Mutating a nanobody against a Microbacterium album toxin

The target was a toxin from Microbacterium album, or possibly one domain of it. The binding site spanned strands rich in hydrophobic side chains, parts of the neighboring helices, and loops carrying charged residues.

Target sequence: MMAIEWRSSAFKHYPQEDAEHAIRHRKFVLEHFDIDIEDGKPFDLFIGPARDGRMLEVFINRSAPPVAKVFHVLHLKDKTKRRAREIIEQRKGQTP

Starting nanobody (VHH) sequence: EVQLVESGGGTVQPGGSLRLSCEVSGTTVSNVDVGWDRQAPGKQRELVATIIRGFAPMYADSVKGRFAISRDKDKNTVYLEMNNLKPEDTAVYYCDVDTVIRGIGVILRSWGQGTQVTVSS

Modelled complex:
């Protein structure tokens, strides 16, 4: 079983219980959304609801087993949605 | 194409146990996120358990300590061990699997047809 690292800075805006809810009830996941500057490894974008239904964005670095590092939990921002869309379109253009 | 076949449901008395199985084809269970949902008559489908890569298994509050999700790489199967069953656990149970769209990285979720669990005295 992999260990989970919940960084305290991730919960500046939302408690761990809301992040767990969003991950469990995830509506959208995009792998390798960007690079985690702390270790130079990619992280995934999870989008799902907080306990009150408000959509959250959650960044999870799963590149260093046995640890999955959650380091960002925030309400879903328009810039994140736009960036995710851009990445998907770029990747579609590179897929035969 | 990903296909999921649930089995192992049945009727048990309160306090009883069942093990549900979900045979997966078209993908490898070790490389995907997996889960179980349930739907009782007249109610909305609810998440029961999930294994997300990099995390310990996660459970709905109503089943914590009683249910255990697992997977078997050799049999390409996902399990749900259900213990100390209660009448409120009566539902159709559905397996789900999240697969990655290659080259893009977006997750696509697939479900099975479901298996009935009935807990009655």
């Amino acid at each position: 079983m992999m260990a989970i690292e919940w960084r305290s800075s991730a919960f500046k805006h939302y408690p761990q219980e809301d992040a767990e809810h969003a991950i469990r009830h995830r509506k959208f996941v995009l792998e390798h959304f960007d690079i985690d500057i702390e270790d130079g490894k990619p992280f995934d974008l999870f989008i799902g609801p907080a306990r009150d239904g408000r959509m959250l964005e959650v960044f999870i670095n799963r590149s260093a087993p046995p640890v999955a590092k959650v380091f960002h939990v925030l309400h879903l921002k328009d810039k994140t949605k736009r960036r995710a869309r851009e990445i998907i379109e770029q990747r579609k253009g590179q897929t035969p | 194409e990903v296909q999921l076949v649930e089995s192992g449901g049945g009727t048990v008395q309160p306090g009883g146990s069942l093990r549900l199985s979900c045979e997966v084809s078209g993908t490898t269970v070790s490389n995907v996120d997996v889960g179980w949902d349930r739907q009782a008559p007249g109610k909305q489908r609810e998440l029961v358990a999930t294994i997300i890569r990099g995390f310990a298994p996660m459970y709905a509050d109503s089943v914590k300590g009683r249910f255990a999700i697992s997977r078997d790489k050799d049999k390409n199967t996902v399990y749900l061990e259900m213990n100390n069953l209660k009448p409120e656990d009566t539902a159709v149970y559905y397996c789900d699997v999240d697969t990655v769209i290659r080259g893009i990285g977006v997750i696509l979720r697939s479900w099975g047809q479901g298996t009935q669990v009935t807990v009655s005295s």

Residues are numbered sequentially along each chain, not by an antibody scheme. All structures and binding effects here were computed rather than measured, and may be mistaken. Each variant was built on and compared with the parent sequence, meaning the best design up to that point. Every mutation was in the nanobody.

Variant 1. D33E+R53W was computed to be unfavorable. In the parent sequence, D33 in CDR1 formed a salt bridge with the target's R62, while R53 in CDR2 formed one with the target's E31 and lay near the like-charged R62. Glutamate kept the negative charge on a longer side chain, but tryptophan could not replace the ion pair with E31. The variant had no reliable binding pose, so its new contacts were unknown, and the starting design remained the parent sequence.

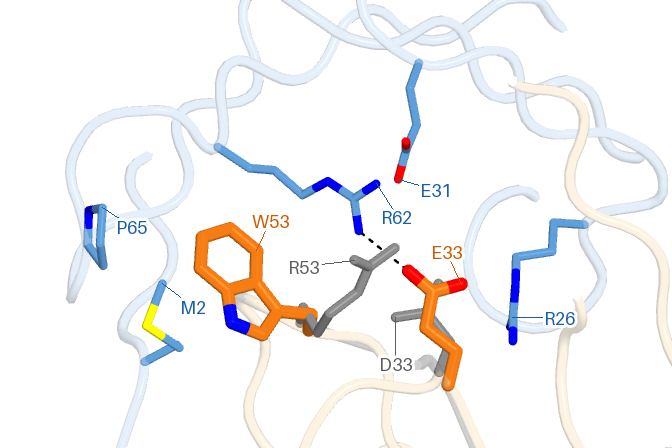
R53W and D33E with target R26, E31 and R62; in the close-ups, old side chains are gray, new ones orange and target residues blue. The close-ups each come from a single predicted structure, whose polar contacts are dashed; the text goes by what most predictions agree on, which may be fewer bonds.

Variant 2. The pair D33I+G105Y was computed to be unfavorable. Isoleucine removed the charge that had paired with the target's R62. G105 in CDR3 had made a backbone-to-backbone hydrogen bond with the target's E31, an arrangement that a bulky tyrosine may have disturbed. The complex could not be modelled with confidence, and both mutations were dropped.

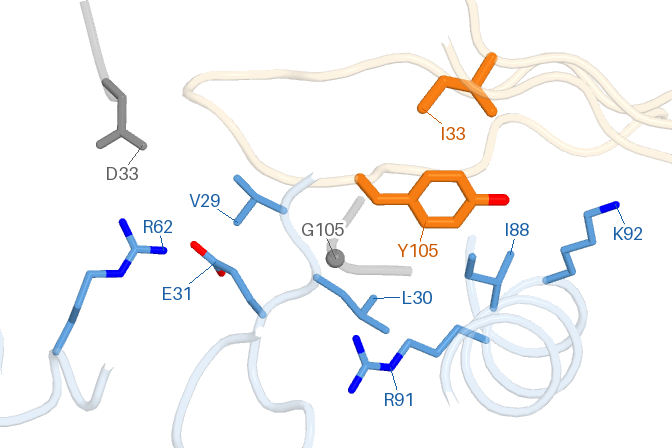
G105Y and D33I with target V29, E31, R62 and R91.

Variant 3. For G103R+I104P in CDR3, the computed effect was unfavorable. G103 had only grazed the target's R91 and T95, whereas I104 had rested against target I88, R91 and K92, with a backbone hydrogen bond to R91. Proline restricts the backbone and lacks an amide hydrogen, and arginine added positive charge near a basic stretch. Either might explain why no dependable pose emerged.

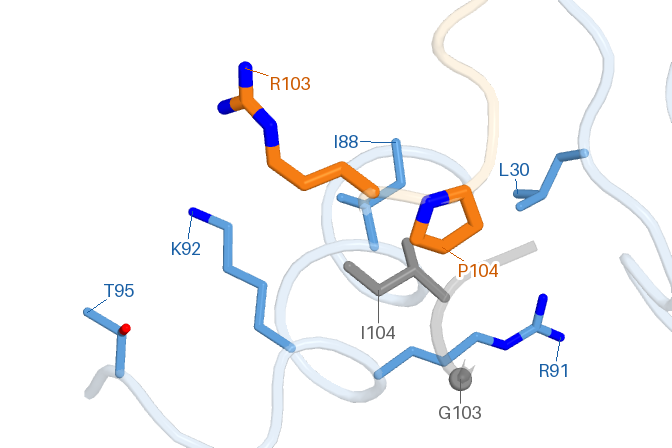
I104P and G103R with target I88, R91, K92 and T95.

Variant 4. R53I+R109L was also computed to be unfavorable. R109 in CDR3 had sat close to the target's R26, so leucine should have removed a repulsion. Isoleucine, however, gave up the salt bridge from R53 to the target's E31. That loss may have outweighed any relief, although the variant's placement was too uncertain to tell.

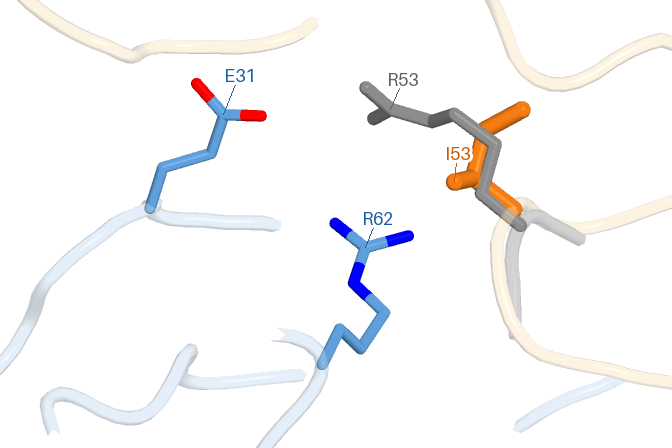
R53I with target E31 and R62.

Variant 5. Combining F55H+R109L gave a result computed to be unfavorable, with no trustworthy pose. F55 in CDR2 had nestled among the target's I4, W6, I23, I60, A68 and V70, a hydrophobic patch that probably suited polar histidine poorly. R109L again removed a charge near the target's R26, but it was never tried alone, so its own effect stayed unknown.

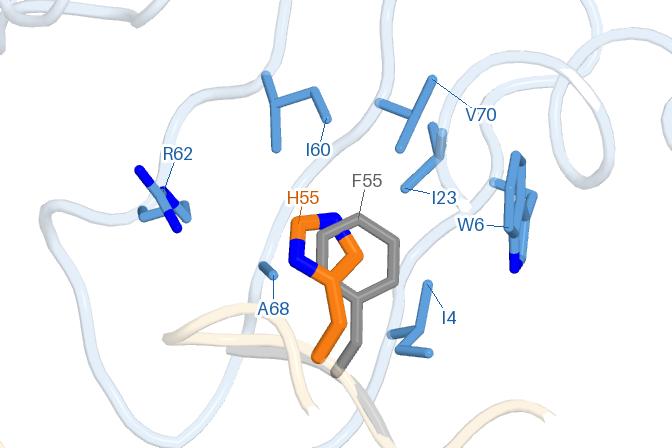
F55H, overlaid on the earlier design's pose, with target I4, W6, I23, I60, A68 and V70.

Variant 6. The mutations D33W+M58K were computed to be unfavorable. Tryptophan put a large neutral ring where D33 had paired with the target's R62. M58 in CDR2 had lain against the target's R24, and lysine would have brought a positive charge up to that arginine. Both were plausible liabilities, but the model settled on no clear binding mode.

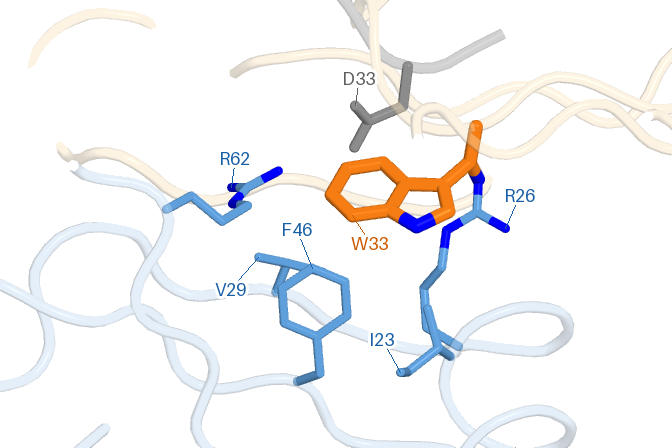
D33W with target I23, R26, F46 and R62.

Variant 7. With F55Y+Y59S, the change in binding was computed to be unfavorable. Y59 in CDR2 had barely reached the target's R24, so shortening it sacrificed little direct contact. Tyrosine at 55 added a hydroxyl to a ring surrounded by hydrophobic target residues such as I4, I23 and I60. Burying that polar group may have been costly, though no convincing pose was available to check.

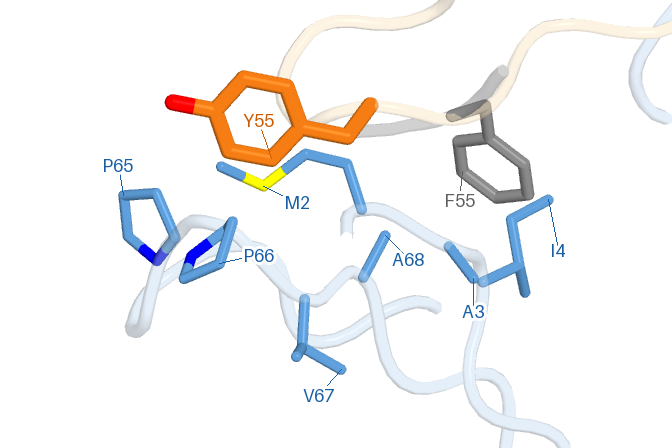
F55Y with target M2, A3, I4 and A68.

Variant 8. I104P+V106I was computed to be unfavorable and left the nanobody's position uncertain. I104 had leaned on the target helix around I88 and R91, and V106 on target F28 and I88. Isoleucine at 106 added only one carbon. Proline's constraint on the CDR3 backbone looked the likelier problem, though the pair did not isolate it.

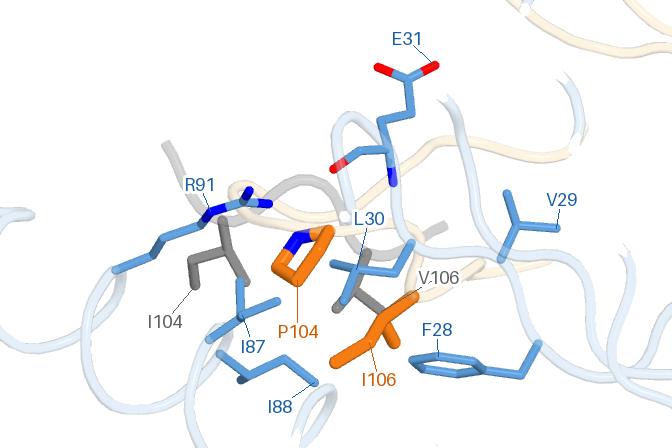
I104P and V106I, overlaid on the earlier design's pose, with target F28, I88 and R91.

Variant 9. A double glycine replacement, G103L+G105L, was computed to be unfavorable. G103 had brushed the target's R91 and T95, and the G105 backbone had bonded to that of target E31. Glycine permits turns and close approaches that leucine does not, so the loop may have lost the shape it needed. The modelled complex was too doubtful to confirm this.

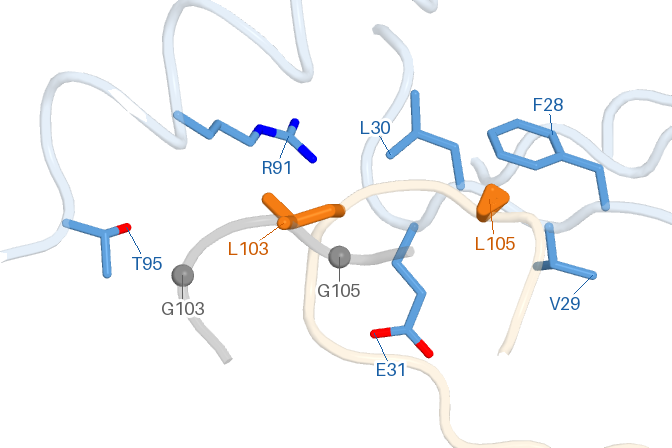
G105L and G103L, overlaid on the earlier design's pose, with target V29, E31, R91 and T95.

Variant 10. In CDR2, I52F+R53H was computed to be unfavorable. I52 had fitted against the target's I23, R26 and F46, where a phenyl ring may have been too large. Histidine is shorter than arginine and mostly neutral, making it a poor stand-in for the salt bridge to target E31. No firm pose was found.

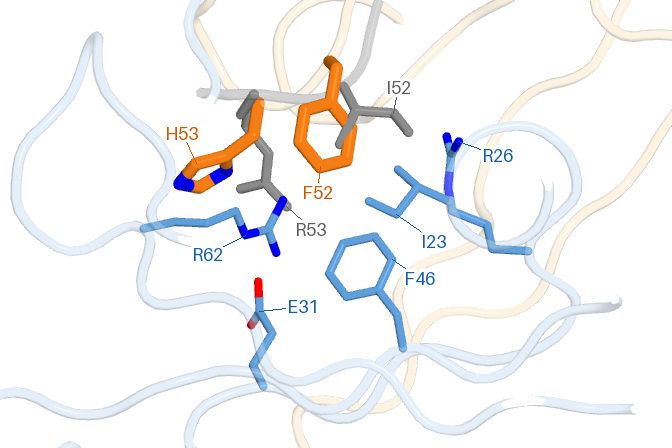
I52F and R53H with target I23, R26, E31, F46 and R62.

Variant 11. The computed effect of P57M+Y59D was unfavorable, and the binding mode was unresolved. P57 had no consistent contact with the target, and Y59 only a marginal one with target R24, so the contacts did not explain the result. An indirect change in the shape of CDR2 was one possibility.

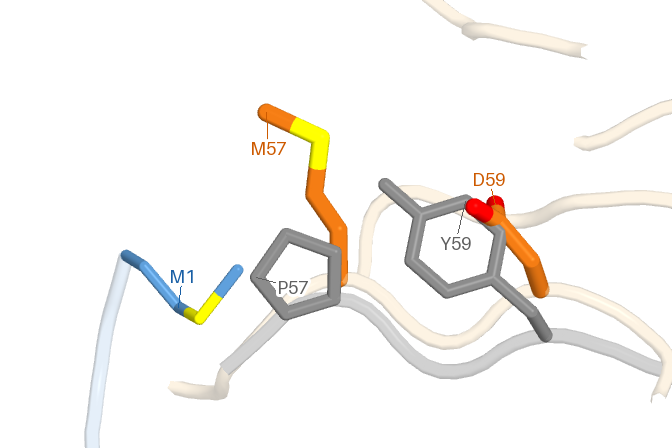
P57M and Y59D with target M1.

Variant 12. I104T+G105S was computed to be unfavorable. Threonine offered less hydrophobic surface than I104 had presented to the target's I88, R91 and K92. Serine added a small side chain where glycine had hydrogen-bonded to the backbone of target E31. Even that may have been too much at 105, but the variant lacked a credible pose and the two effects could not be separated.

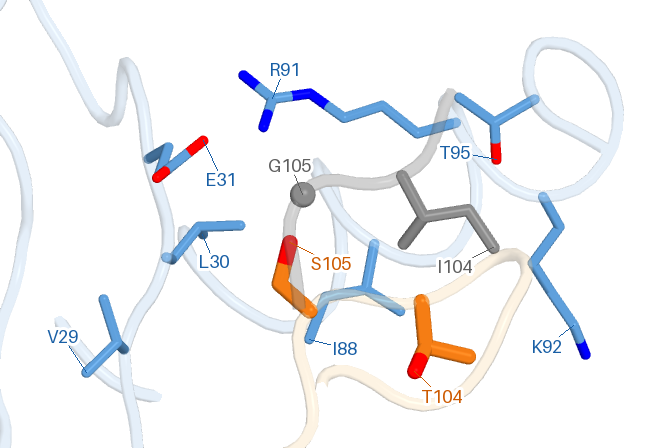
G105S and I104T with target E31, I88, R91 and K92.

Variant 13. Together, G54W+G105Q were computed to be unfavorable. G54 in CDR2 had skimmed the target's M2, A3, I4 and A68, while G105 had held the backbone of target E31. Large side chains at these glycines could have crowded the interface or strained the loops. The prediction did not place the nanobody reliably.

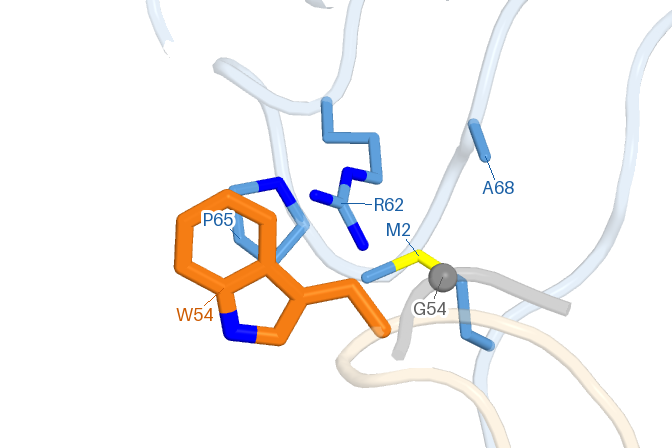
G54W with target M2, R62 and A68.

Variant 14. I52F+R53Q was computed to be unfavorable, again without a well-defined pose. Phenylalanine enlarged the side chain facing the target's I23, R26 and F46, and glutamine could offer target E31 a hydrogen bond but no charge. Every replacement of R53 had fared poorly, which was consistent with a useful salt bridge, although each had come with another mutation.

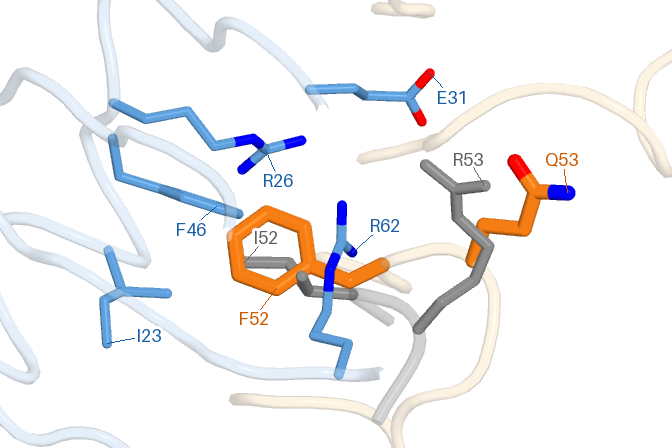
I52F and R53Q with target I23, R26, E31, F46 and R62.

Variant 15. A56P+D98A was computed to be strongly favorable and became the parent sequence. A56 had only fleeting contact with the target's N-terminus, whereas P56 settled against target M2, A3 and I4, perhaps also stiffening CDR2. In CDR3, A98 gave up the salt bridge from D98 to the target's R26 and scarcely touched it. The pose shifted, and the nanobody's D33 left target R62 to lie against R26 and form a salt bridge there. The nanobody's T50 lost its hydrogen bond to R26, and its F55 exchanged contact with target W6 for F46. R26 thus still had an acidic partner, which may have made D98 dispensable. Neither mutation could be credited alone.

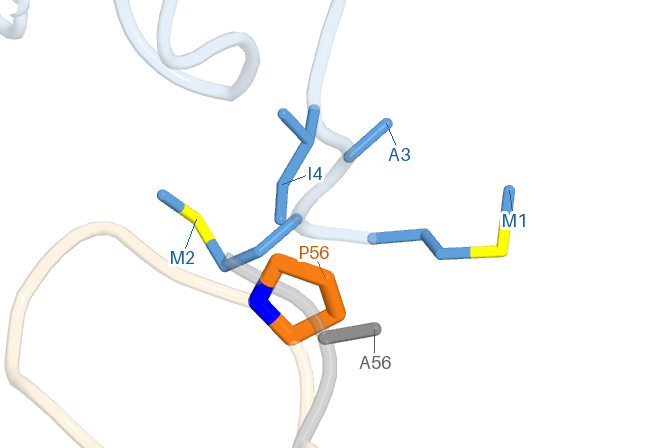
A56P with target M1, M2, A3 and I4.

Variant 16. For I104V+V106I, the computed effect was about neutral, and the parent sequence was retained. In the shifted pose, I104 made only glancing contact with the target's F28 and I88, and valine did the same. V106 grazed target F28, and isoleucine added just a light touch on K27. These positions now seemed peripheral enough to tolerate small aliphatic swaps.

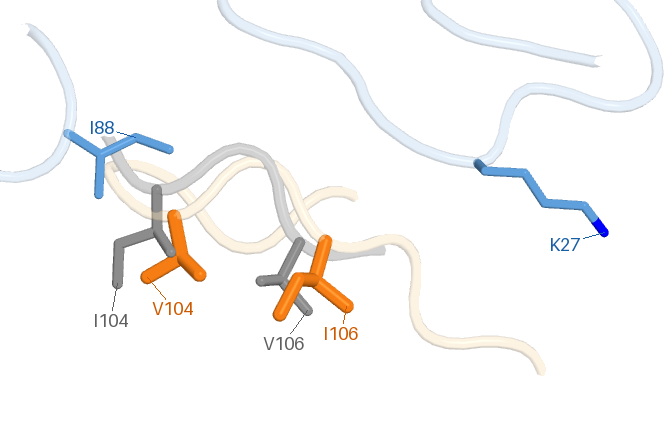
I104V and V106I with target K27 and I88.

Variant 17. V100F+G105Y was computed to be strongly unfavorable, and was discarded. V100 in CDR3 had packed against the target's V29, and phenylalanine reached E31 as well. G105, whose backbone partner in this parent sequence was target V29, lost that bond on becoming tyrosine. Y105 instead lay against target R26, F28 and V29 and hydrogen-bonded to R26. Meanwhile, the nanobody's D33 lost both its packing and its salt bridge with R26, and its I107 lost contact there too. The new contacts apparently displaced more valuable ones, although the two mutations were not separated.

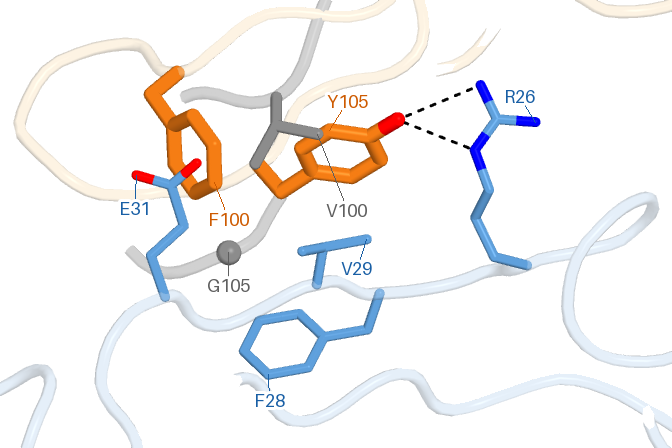
G105Y and V100F with target R26, F28, V29 and E31.

Variant 18. The combination F55L+I104V was computed to be favorable by a wide margin, and was carried forward as the parent sequence. F55 had touched the target's I4, I23, F46, I60, R62 and A68, while the smaller leucine kept only F46, I60 and R62. V104, like isoleucine before it, hardly met target F28 and I88. The nanobody's framework residue L47 gained a backbone hydrogen bond to target R24, and its T50 lost contact with that residue. A smaller but still hydrophobic side chain at 55 may have let the nanobody seat better. Since I104V had been part of a neutral pair, F55L was the likelier contributor, though it was not tested alone.

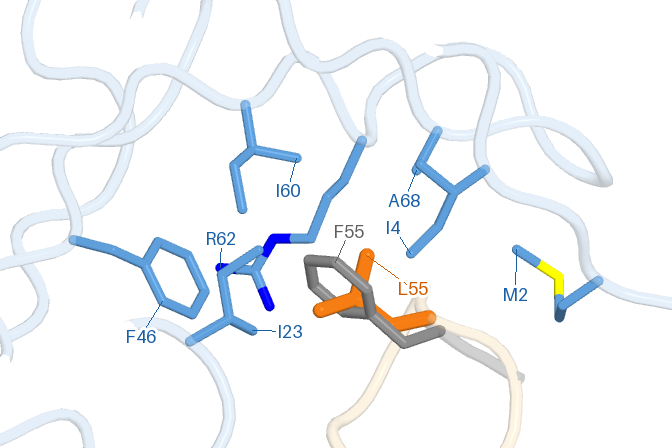
F55L with target I4, I23, F46, I60, R62 and A68.

Variant 19. L55F+A98E was computed to be unfavorable by a large margin, so the parent sequence stood. Phenylalanine regained target I4, I23 and A68, and E98 formed a salt bridge with target R26, which alanine had barely reached. The nanobody's R109 no longer sat near R26, and its T50 returned to target R24. However, the backbone hydrogen bond from the nanobody's L47 to R24 disappeared, and its I107 traded target V29 for F28. Broader packing and an added ion pair were not enough, possibly because they altered how the rest of the nanobody sat. Either mutation, or both, could have been responsible.

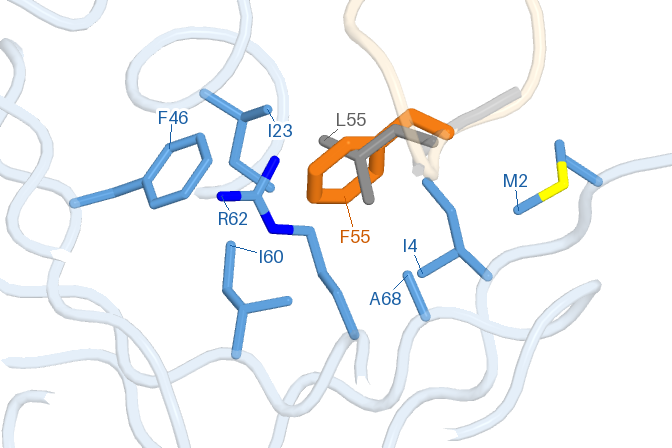
L55F with target I4, I23, F46, I60, R62 and A68.

The best design overall was variant 18, carrying F55L+A56P+D98A+I104V. Its predicted binding was far better than that of the starting design, and its interface was modelled with confidence.

Final nanobody sequence: EVQLVESGGGTVQPGGSLRLSCEVSGTTVSNVDVGWDRQAPGKQRELVATIIRGLPPMYADSVKGRFAISRDKDKNTVYLEMNNLKPEDTAVYYCDVATVIRGVGVILRSWGQGTQVTVSS

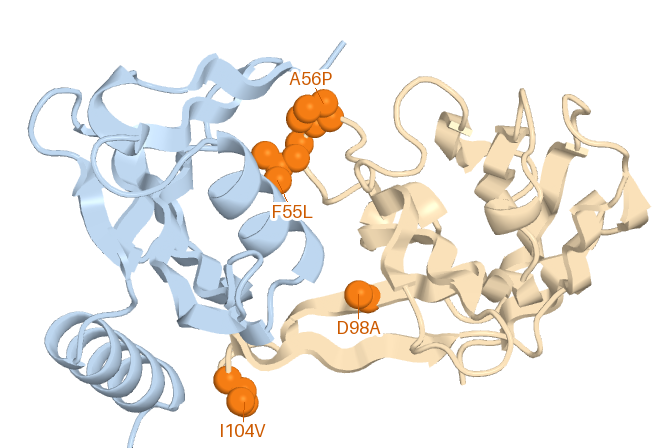
The whole final complex, with the target in pale blue, the nanobody in pale orange and side chains that differ from the start as orange spheres.

For this target, the predictions favored a CDR2 with moderately sized hydrophobic side chains. The nanobody's I52 covered target I23, R26 and F46, its L55 met F46, I60 and R62, its P56 lay on M2, A3 and I4, and its M58 spanned I4, E20, I23 and R24. Variants with an aromatic ring at 52 or a polar ring at 55 fared poorly, and leucine appeared preferable to phenylalanine at 55.

Around that core, the favored design paired the nanobody's D33 with target R26, R53 with target E31 and framework K64 with target E20. Backbone hydrogen bonds linked its L47 and Y59 to target R24, and its R53 to target R62. In CDR3, the predictions favored glycine at 105, bonded to the backbone of target V29, with the aliphatic V100 and I107 packed against that same residue and a small, neutral alanine at 98.

The changes to avoid, by these predictions, were replacing D33, R53 or G105, putting proline at 104, and restoring an acid at 98 simply to gain a salt bridge. Because every variant changed two residues, these preferences remain inferences from pairs of mutations.